Side-chain changes in a minibinder against an HxlR-type helix-turn-helix protein

A phenylalanine on one of the target's helices offers its ring to a binder, with lysines, an arginine and a loop bearing neighbouring prolines elsewhere in the site. The target is an HTH hxlR-type domain-containing protein, and the binder is a 76-residue miniprotein. Every structure and binding outcome here comes from prediction, and none has been measured.

Target sequence: MQEPCLPTGVDVKDTPFGYTLSLIGGKYKMIIMYWLSEHKVMRHNELKRSIGTISFKSLSVMLKEMEADGLIQRKEYPQVPPKVEYSLTERGLSLLPIVDMMCDWGEKNRLSTLETVEHS

Starting binder: SEEERVRRRERWKRRIVERLRELRREFPENADVLREAIEGLENHPASEDDWEDYIHYLMQKILDETGLDPELFSVF

This is the structural model for those sequences.
Amino acid sequence: MQEPCLPTGVDVKDTPFGYTLSLIGGKYKMIIMYWLSEHKVMRHNELKRSIGTISFKSLSVMLKEMEADGLIQRKEYPQVPPKVEYSLTERGLSLLPIVDMMCDWGEKNRLSTLETVEHS
Amino acid sequence: SEEERVRRRERWKRRIVERLRELRREFPENADVLREAIEGLENHPASEDDWEDYIHYLMQKILDETGLDPELFSVF
């Protein structure tokens, strides 16, 4: 790579790092992607129970945003009332290695930090 | 219990309906969309297992059709 991911003097939003962050940044979008990768197809209430800490509104809005960004696929079944299910798109699946790396780094480093705090 | 769950859903439903009626008055250009949402909500019993998934569907439908700021719908 001949240019840095975050060039000097460029607004973060206009960088490759900023682009990726715009898609999956924040606390819950990567967690949503994780649960969809584990269960393949999920409804809103199933995701909410799996995450546990997210509000109903926040999850509903984030799913809308992730669909608009092409990360998840929304399938609506024409019944009364309509049934809605979510799954990862090919693009969403391509981002899972980033989620895996976050988990790997956290696993290696979180216990070391806890031991340092407990001994200090 | 099932009875407590349904009572919580009924309270939540009443708050949603009240908020939708306020928004209907505040945004007359969206009044028909919001009226239809209220009717759908009133016709879907809180005892149904899919109640919360229905509310999710309804909230997204309202946002799509009105274009209103999601912060106006914090009651959901």

The binder meets the target mainly through its third helix. Each variant makes one change to the reference, meaning the best design so far, and is compared with it.

Q: Binder Glu71, in a loop, only grazes target Lys57. Is Glu71Tyr predicted to be favourable or unfavourable for binding?

A: Unfavourable, and the variant has no reliably modelled position on the target. Even a glancing glutamate may supply a useful attraction to lysine, which neutral tyrosine would give up.

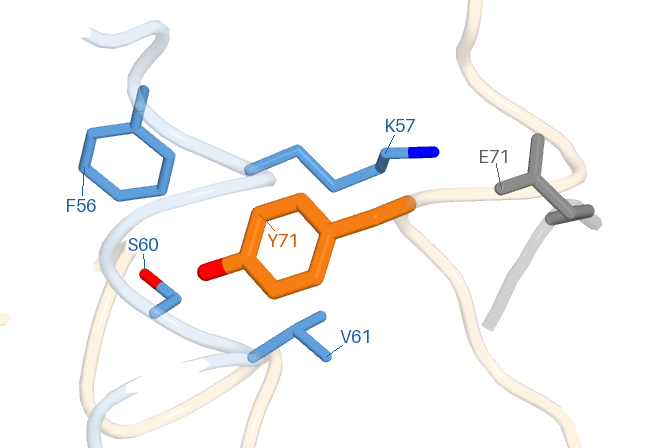
Glu71Tyr laid onto the reference pose near target Phe56, Lys57, Ser60 and Val61, with the old side chain gray, the new one orange and target residues blue. In every panel, a dashed line is a polar contact in that particular model; the text goes by what most predictions agree on, which may be fewer bonds.

Q: Binder Asp53, on helix 3, lies against target Arg43 and Asn45, forms a salt bridge with that arginine, and hydrogen-bonds to the backbone of target His44 and Asn45. Is Asp53Leu worth making for tighter binding?

A: No, it is expected to bind far worse. No dependable complex emerges, probably because leucine can neither pair with a charge nor accept hydrogen bonds through its side chain.

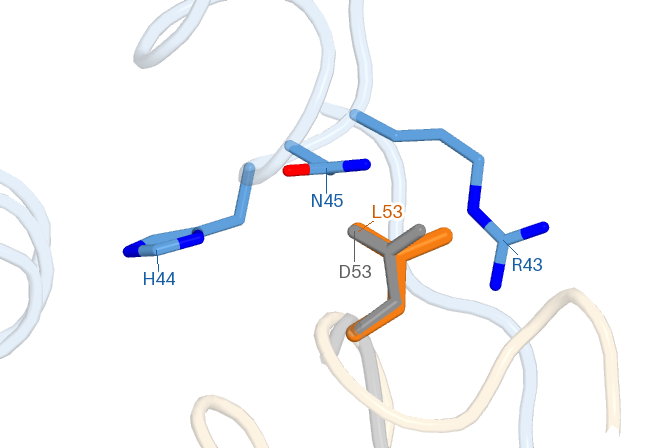
Asp53Leu laid onto the reference pose beside target Arg43, His44 and Asn45.

Q: Binder Tyr54, on helix 3, rests on Pro81 in a target loop. Is Tyr54Ser predicted to be the better binder?

A: No, it is predicted to be worse, and its placement is uncertain. Aromatic rings stack well on proline, and serine is probably too small to replace that surface.

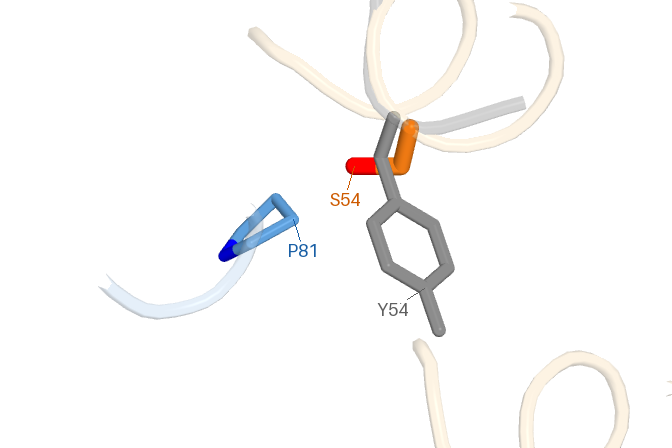
Tyr54Ser with target Pro81.

Q: Binder His56, on helix 3, nestles among target His44, Phe56, Ser60 and Tyr86, hydrogen-bonding to the serine and tyrosine. Where does His56Asp stand relative to the reference?

A: Behind it in predicted binding, with no trustworthy pose. Aspartate is shorter and charged, so it likely cannot reproduce histidine's combination of ring packing and hydrogen bonding.

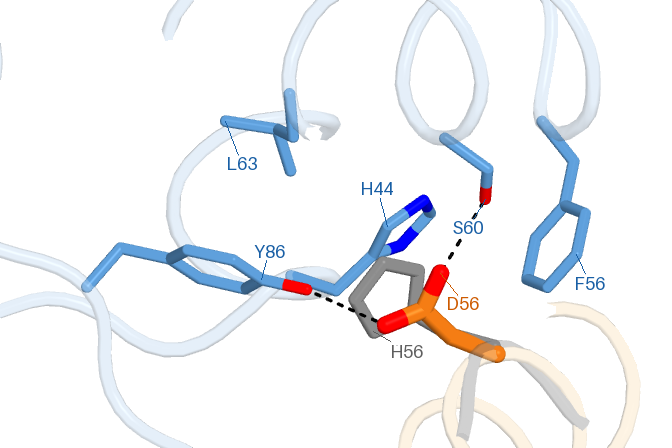
His56Asp among target His44, Phe56, Ser60, Leu63 and Tyr86.

Q: Asp53Glu lengthens the binder acid that engages target Arg43 and the backbone of His44 and Asn45. Does predicted binding go down?

A: Yes, it goes down, and the binder cannot be placed with confidence. The charge is unchanged, which suggests that the backbone hydrogen bonds depend on aspartate's particular reach.

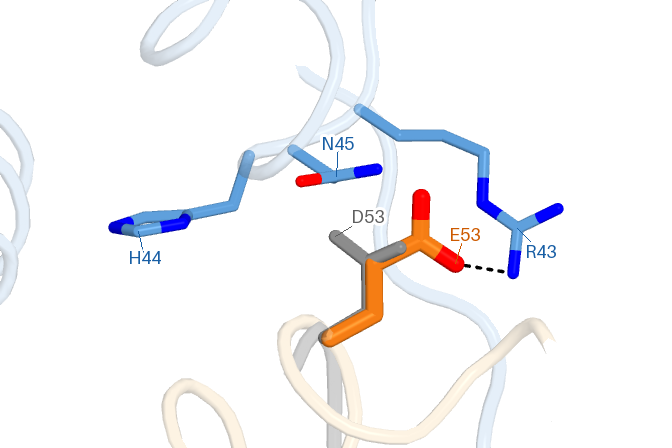
Asp53Glu beside target Arg43, His44 and Asn45.

Q: Binder Ile55, on helix 3, leans on target Phe56. Is Ile55Val favourable or unfavourable for binding?

A: Favourable in the prediction, so this variant becomes the reference. Valine touches the same target Phe56, and the contacts alone do not explain the gain. A branched hydrophobic side chain one carbon smaller may fit more comfortably beside the ring.

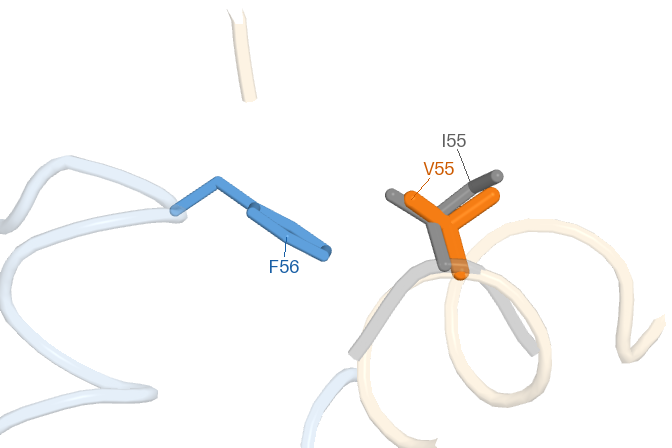
Ile55Val with target Phe56.

Q: Binder Gln60, on helix 3, hydrogen-bonds to target Arg74, Tyr86 and the backbone of Ser60. Would Gln60Glu be worth synthesizing for tighter binding?

A: No, its predicted binding is far worse. The binder adopts a different pose, with Glu60 against target Arg43 and hydrogen-bonded to the backbone of target Asn45. Glutamine both donates and accepts hydrogen bonds, whereas charged glutamate only accepts, so losing the donor may undo the original arrangement.

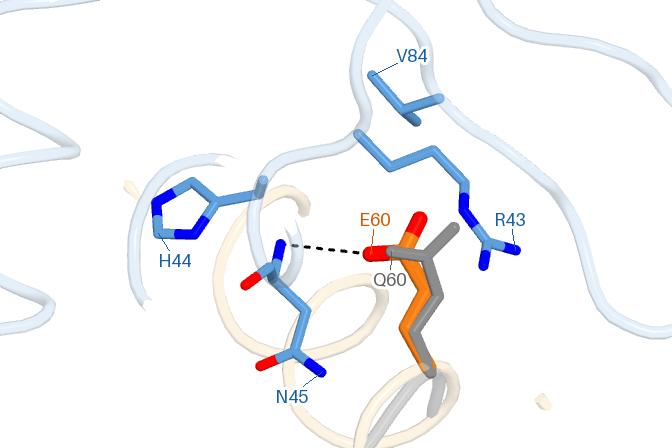
Gln60Glu near target Arg43, His44, Asn45 and Val84, with the old binder laid onto the new pose.

Q: Binder Tyr57, on helix 3, covers target Glu76, Pro82 and Val84. Is Tyr57Arg expected to bind better?

A: No, it is expected to bind worse. The pose shifts, and the arginine finds no lasting partner. Although it could in principle pair with target Glu76, this patch seems to prefer a broad ring over its proline and valine.

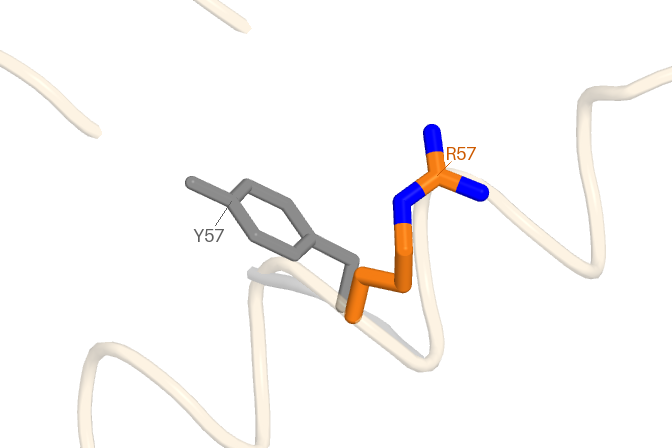
Tyr57Arg with the old binder laid onto the new pose and no target residue near enough to draw.

Q: The binder's own His44, in a loop, touches target Pro81. Where does His44Tyr place against the reference?

A: Ahead in computed binding, and the change is carried forward with Val55. Tyrosine still sits on target Pro81 and adds no new partner. Its larger ring may cover the proline more fully.

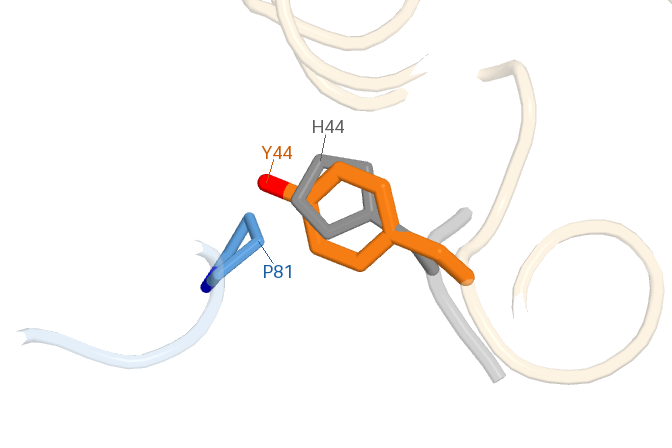
His44Tyr in the binder, with target Pro81.

Q: Binder Val55 lies against target Phe56. Does binding fall with Val55Tyr?

A: Yes, predicted binding falls steeply, and no convincing complex forms. With valine preferred over both isoleucine and tyrosine, the likely explanation is limited room beside the target's ring.

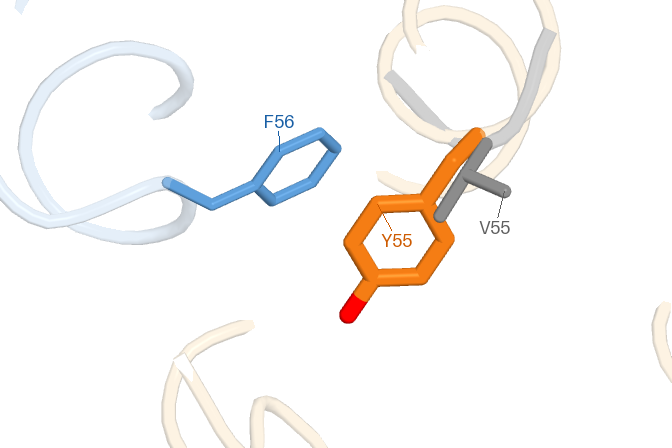
Val55Tyr laid onto the reference pose beside target Phe56.

Q: Binder Met59, on helix 3, contacts target Lys57. Is Met59Phe favourable or unfavourable?

A: Strongly favourable for predicted binding, and it joins Val55 and Tyr44 in the reference. Phenylalanine keeps the contact with target Lys57 and also reaches target Phe56, Ser60 and Val61. A flat, rigid ring probably fills this stretch of the target helix better than a slender, flexible methionine.

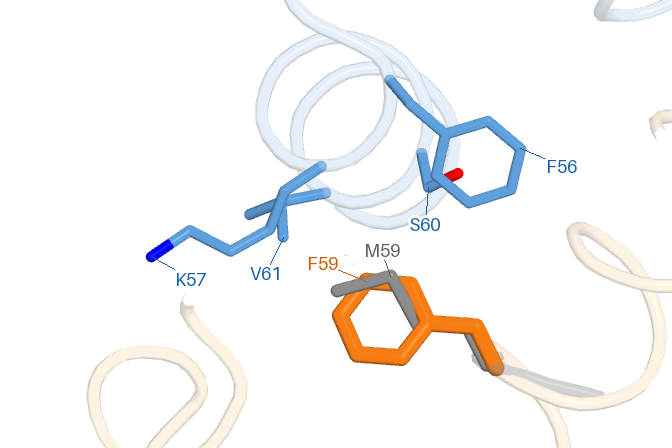
Met59Phe with target Phe56, Lys57, Ser60 and Val61.

Q: In this reference, binder Pro70 sits in a loop and touches target Val61. Is Pro70Tyr worth making for a tighter complex?

A: No, it is predicted to bind worse. Tyrosine makes no consistent contact with the target. Proline may help both as a compact partner for the valine and by holding the loop in shape.

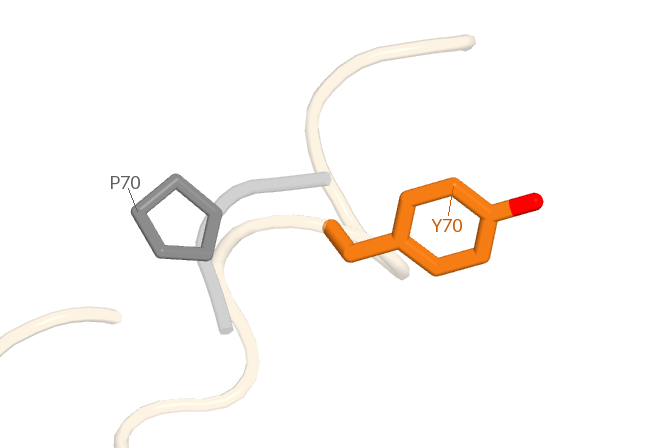
Pro70Tyr with the old binder laid onto the new pose and no target residue within drawing range.

Q: Binder Asp53 still pairs with target Arg43 and bonds to the backbone of target His44 and Asn45. With Tyr44, Val55 and Phe59 now in the binder, is Asp53Leu predicted to improve on the reference?

A: No, it is again predicted to be far worse, without a reliable pose. Better packing elsewhere apparently cannot make up for this polar anchor.

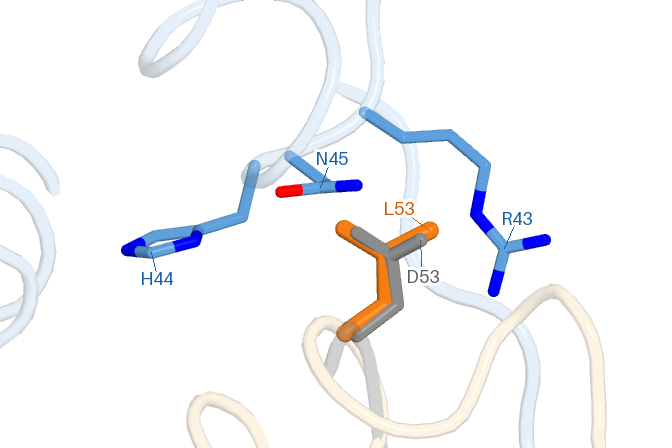
Asp53Leu laid onto the current reference pose beside target Arg43, His44 and Asn45.

Q: Binder Leu63, on helix 3, lies along target Lys64. How does Leu63Met stand against the reference?

A: About level in predicted binding, so leucine stays. Methionine touches target Val61 as well as Lys64, but binder Pro70 loses its contact with that valine. The gain and the loss may simply cancel.

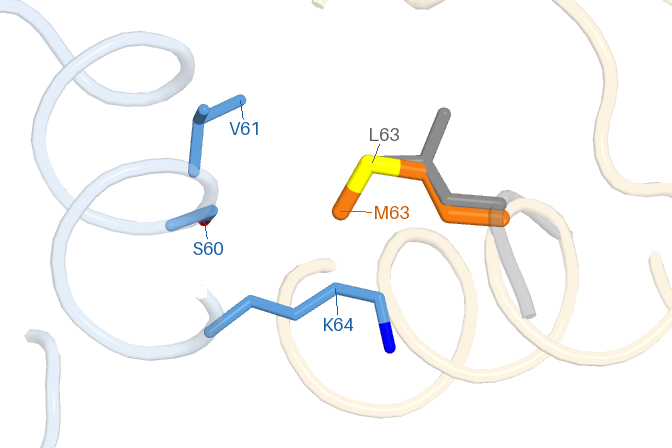
Leu63Met with target Ser60, Val61 and Lys64.

Q: His56Gln puts an amide in place of the binder ring that touches target His44 and Phe56 and bonds to target Ser60 and Tyr86. Does binding decline?

A: Yes, it declines sharply in the prediction, leaving the binder's placement unresolved. Glutamine can mimic some of histidine's hydrogen bonding, so the ring's shape probably matters too.

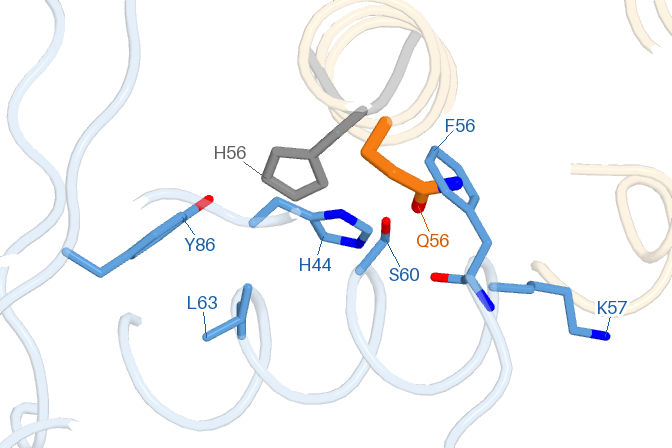
His56Gln laid onto the reference pose among target His44, Phe56, Lys57, Ser60, Leu63 and Tyr86.

Q: His56Ser gives the same binder position, hydrogen-bonded to target Ser60 and Tyr86, a small hydroxyl side chain. Is that favourable or unfavourable?

A: Strongly unfavourable for modelled binding. Serine still touches target His44 and Phe56 but no longer reaches Ser60 or Tyr86. Binder Phe59 also loses target Val61, and binder Gln60 loses its bonds to target Arg74 and Tyr86. Histidine thus appears to support its neighbours' contacts as well as its own.

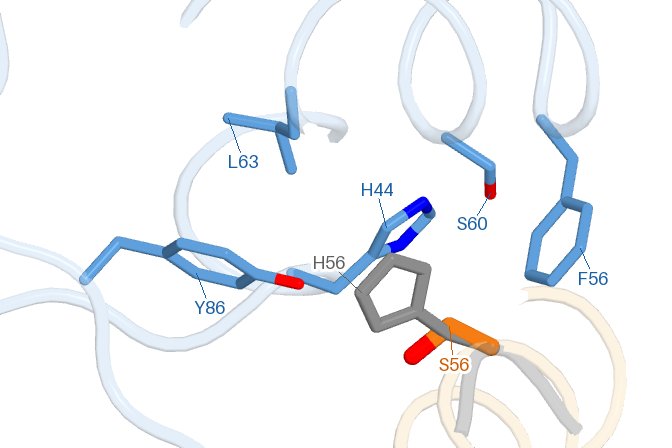
His56Ser among target His44, Phe56, Ser60, Leu63 and Tyr86.

Q: Binder Phe59 spans target Phe56, Lys57, Ser60 and Val61. Does Phe59Tyr merit synthesis if the goal is tighter binding?

A: No, it is expected to bind far worse. Tyrosine retains only target Phe56 and Ser60, while binder Leu63 and Pro70 part from target Lys64 and Val61 respectively. Binder Asp50 gains a salt bridge to target Arg43, and binder Asp53 now rests against target Asn45, but these do not compensate. The added hydroxyl may fit poorly and tip the binder away from the target helix.

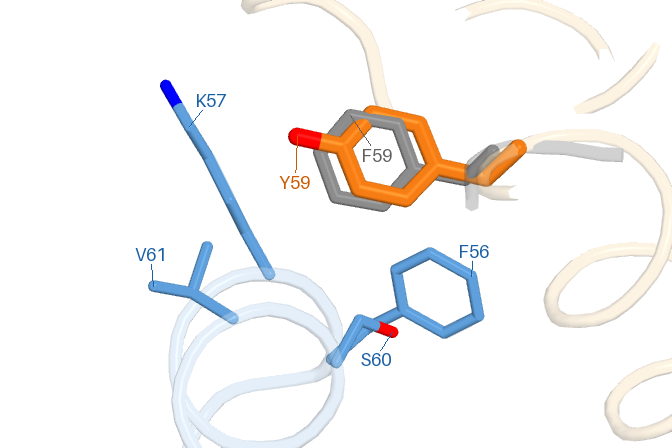
Phe59Tyr with target Phe56, Lys57, Ser60 and Val61.

Q: Phe59Asn exchanges the binder ring lying on target Phe56, Lys57, Ser60 and Val61 for a short amide. Is this the better binder?

A: No, it is predicted to be far worse and has no well-defined pose. Small, polar asparagine probably leaves bare the nonpolar surface that phenylalanine covers.

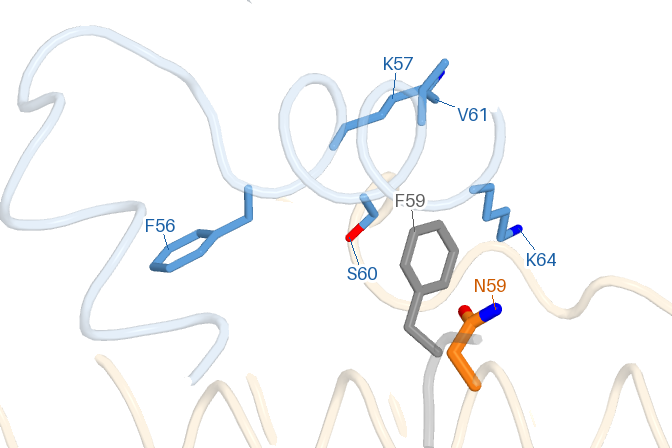
Phe59Asn with target Phe56, Lys57, Ser60, Val61 and Lys64.

The best design overall is His44Tyr/Ile55Val/Met59Phe. It is predicted to bind far better than the starting binder, and its interface is modelled with confidence.

Final binder: SEEERVRRRERWKRRIVERLRELRREFPENADVLREAIEGLENYPASEDDWEDYVHYLFQKILDETGLDPELFSVF

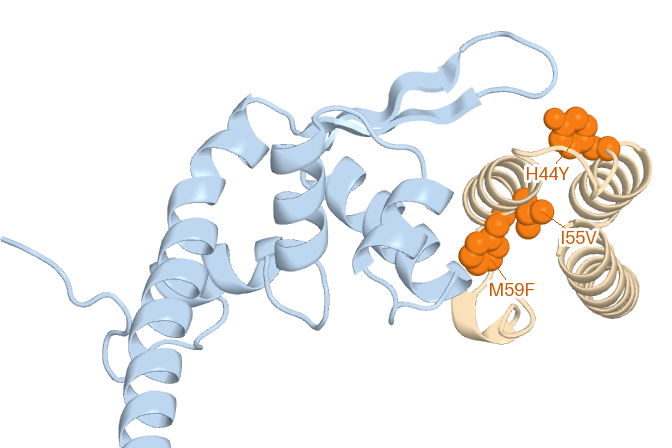
The whole final complex, with the target pale blue, the binder pale orange and the changed side chains Tyr44, Val55 and Phe59 as orange spheres.

The predictions favour a binder whose third helix combines precise polar contacts with closely fitted packing. Binder Asp53 supplies a short acid for target Arg43 and the adjoining backbone. Binder His56 supplies a ring that hydrogen-bonds to target Ser60 and Tyr86, and binder Gln60 an amide that can both donate and accept. Around target Phe56, the preference is for a small valine at binder position 55 and phenylalanine at 59. Tyrosines at binder positions 44, 54 and 57 suit the region of target Pro81 and Pro82. In the binder loop after helix 3, Pro70 and Glu71 are worth keeping, the latter forming a salt bridge with target Lys57 in the final model, while position 63 on the helix accepts leucine or methionine.

The predictions disfavour lengthening or removing the acid at binder position 53, replacing the ring at 56 with aspartate, glutamine or serine, and putting an acid at 60. They also count against serine at 54, arginine at 57, a polar group at 59, and tyrosine at 55, 70 or 71. Even close chemical relatives can be poor substitutes on this surface, where reach and shape appear to matter alongside charge.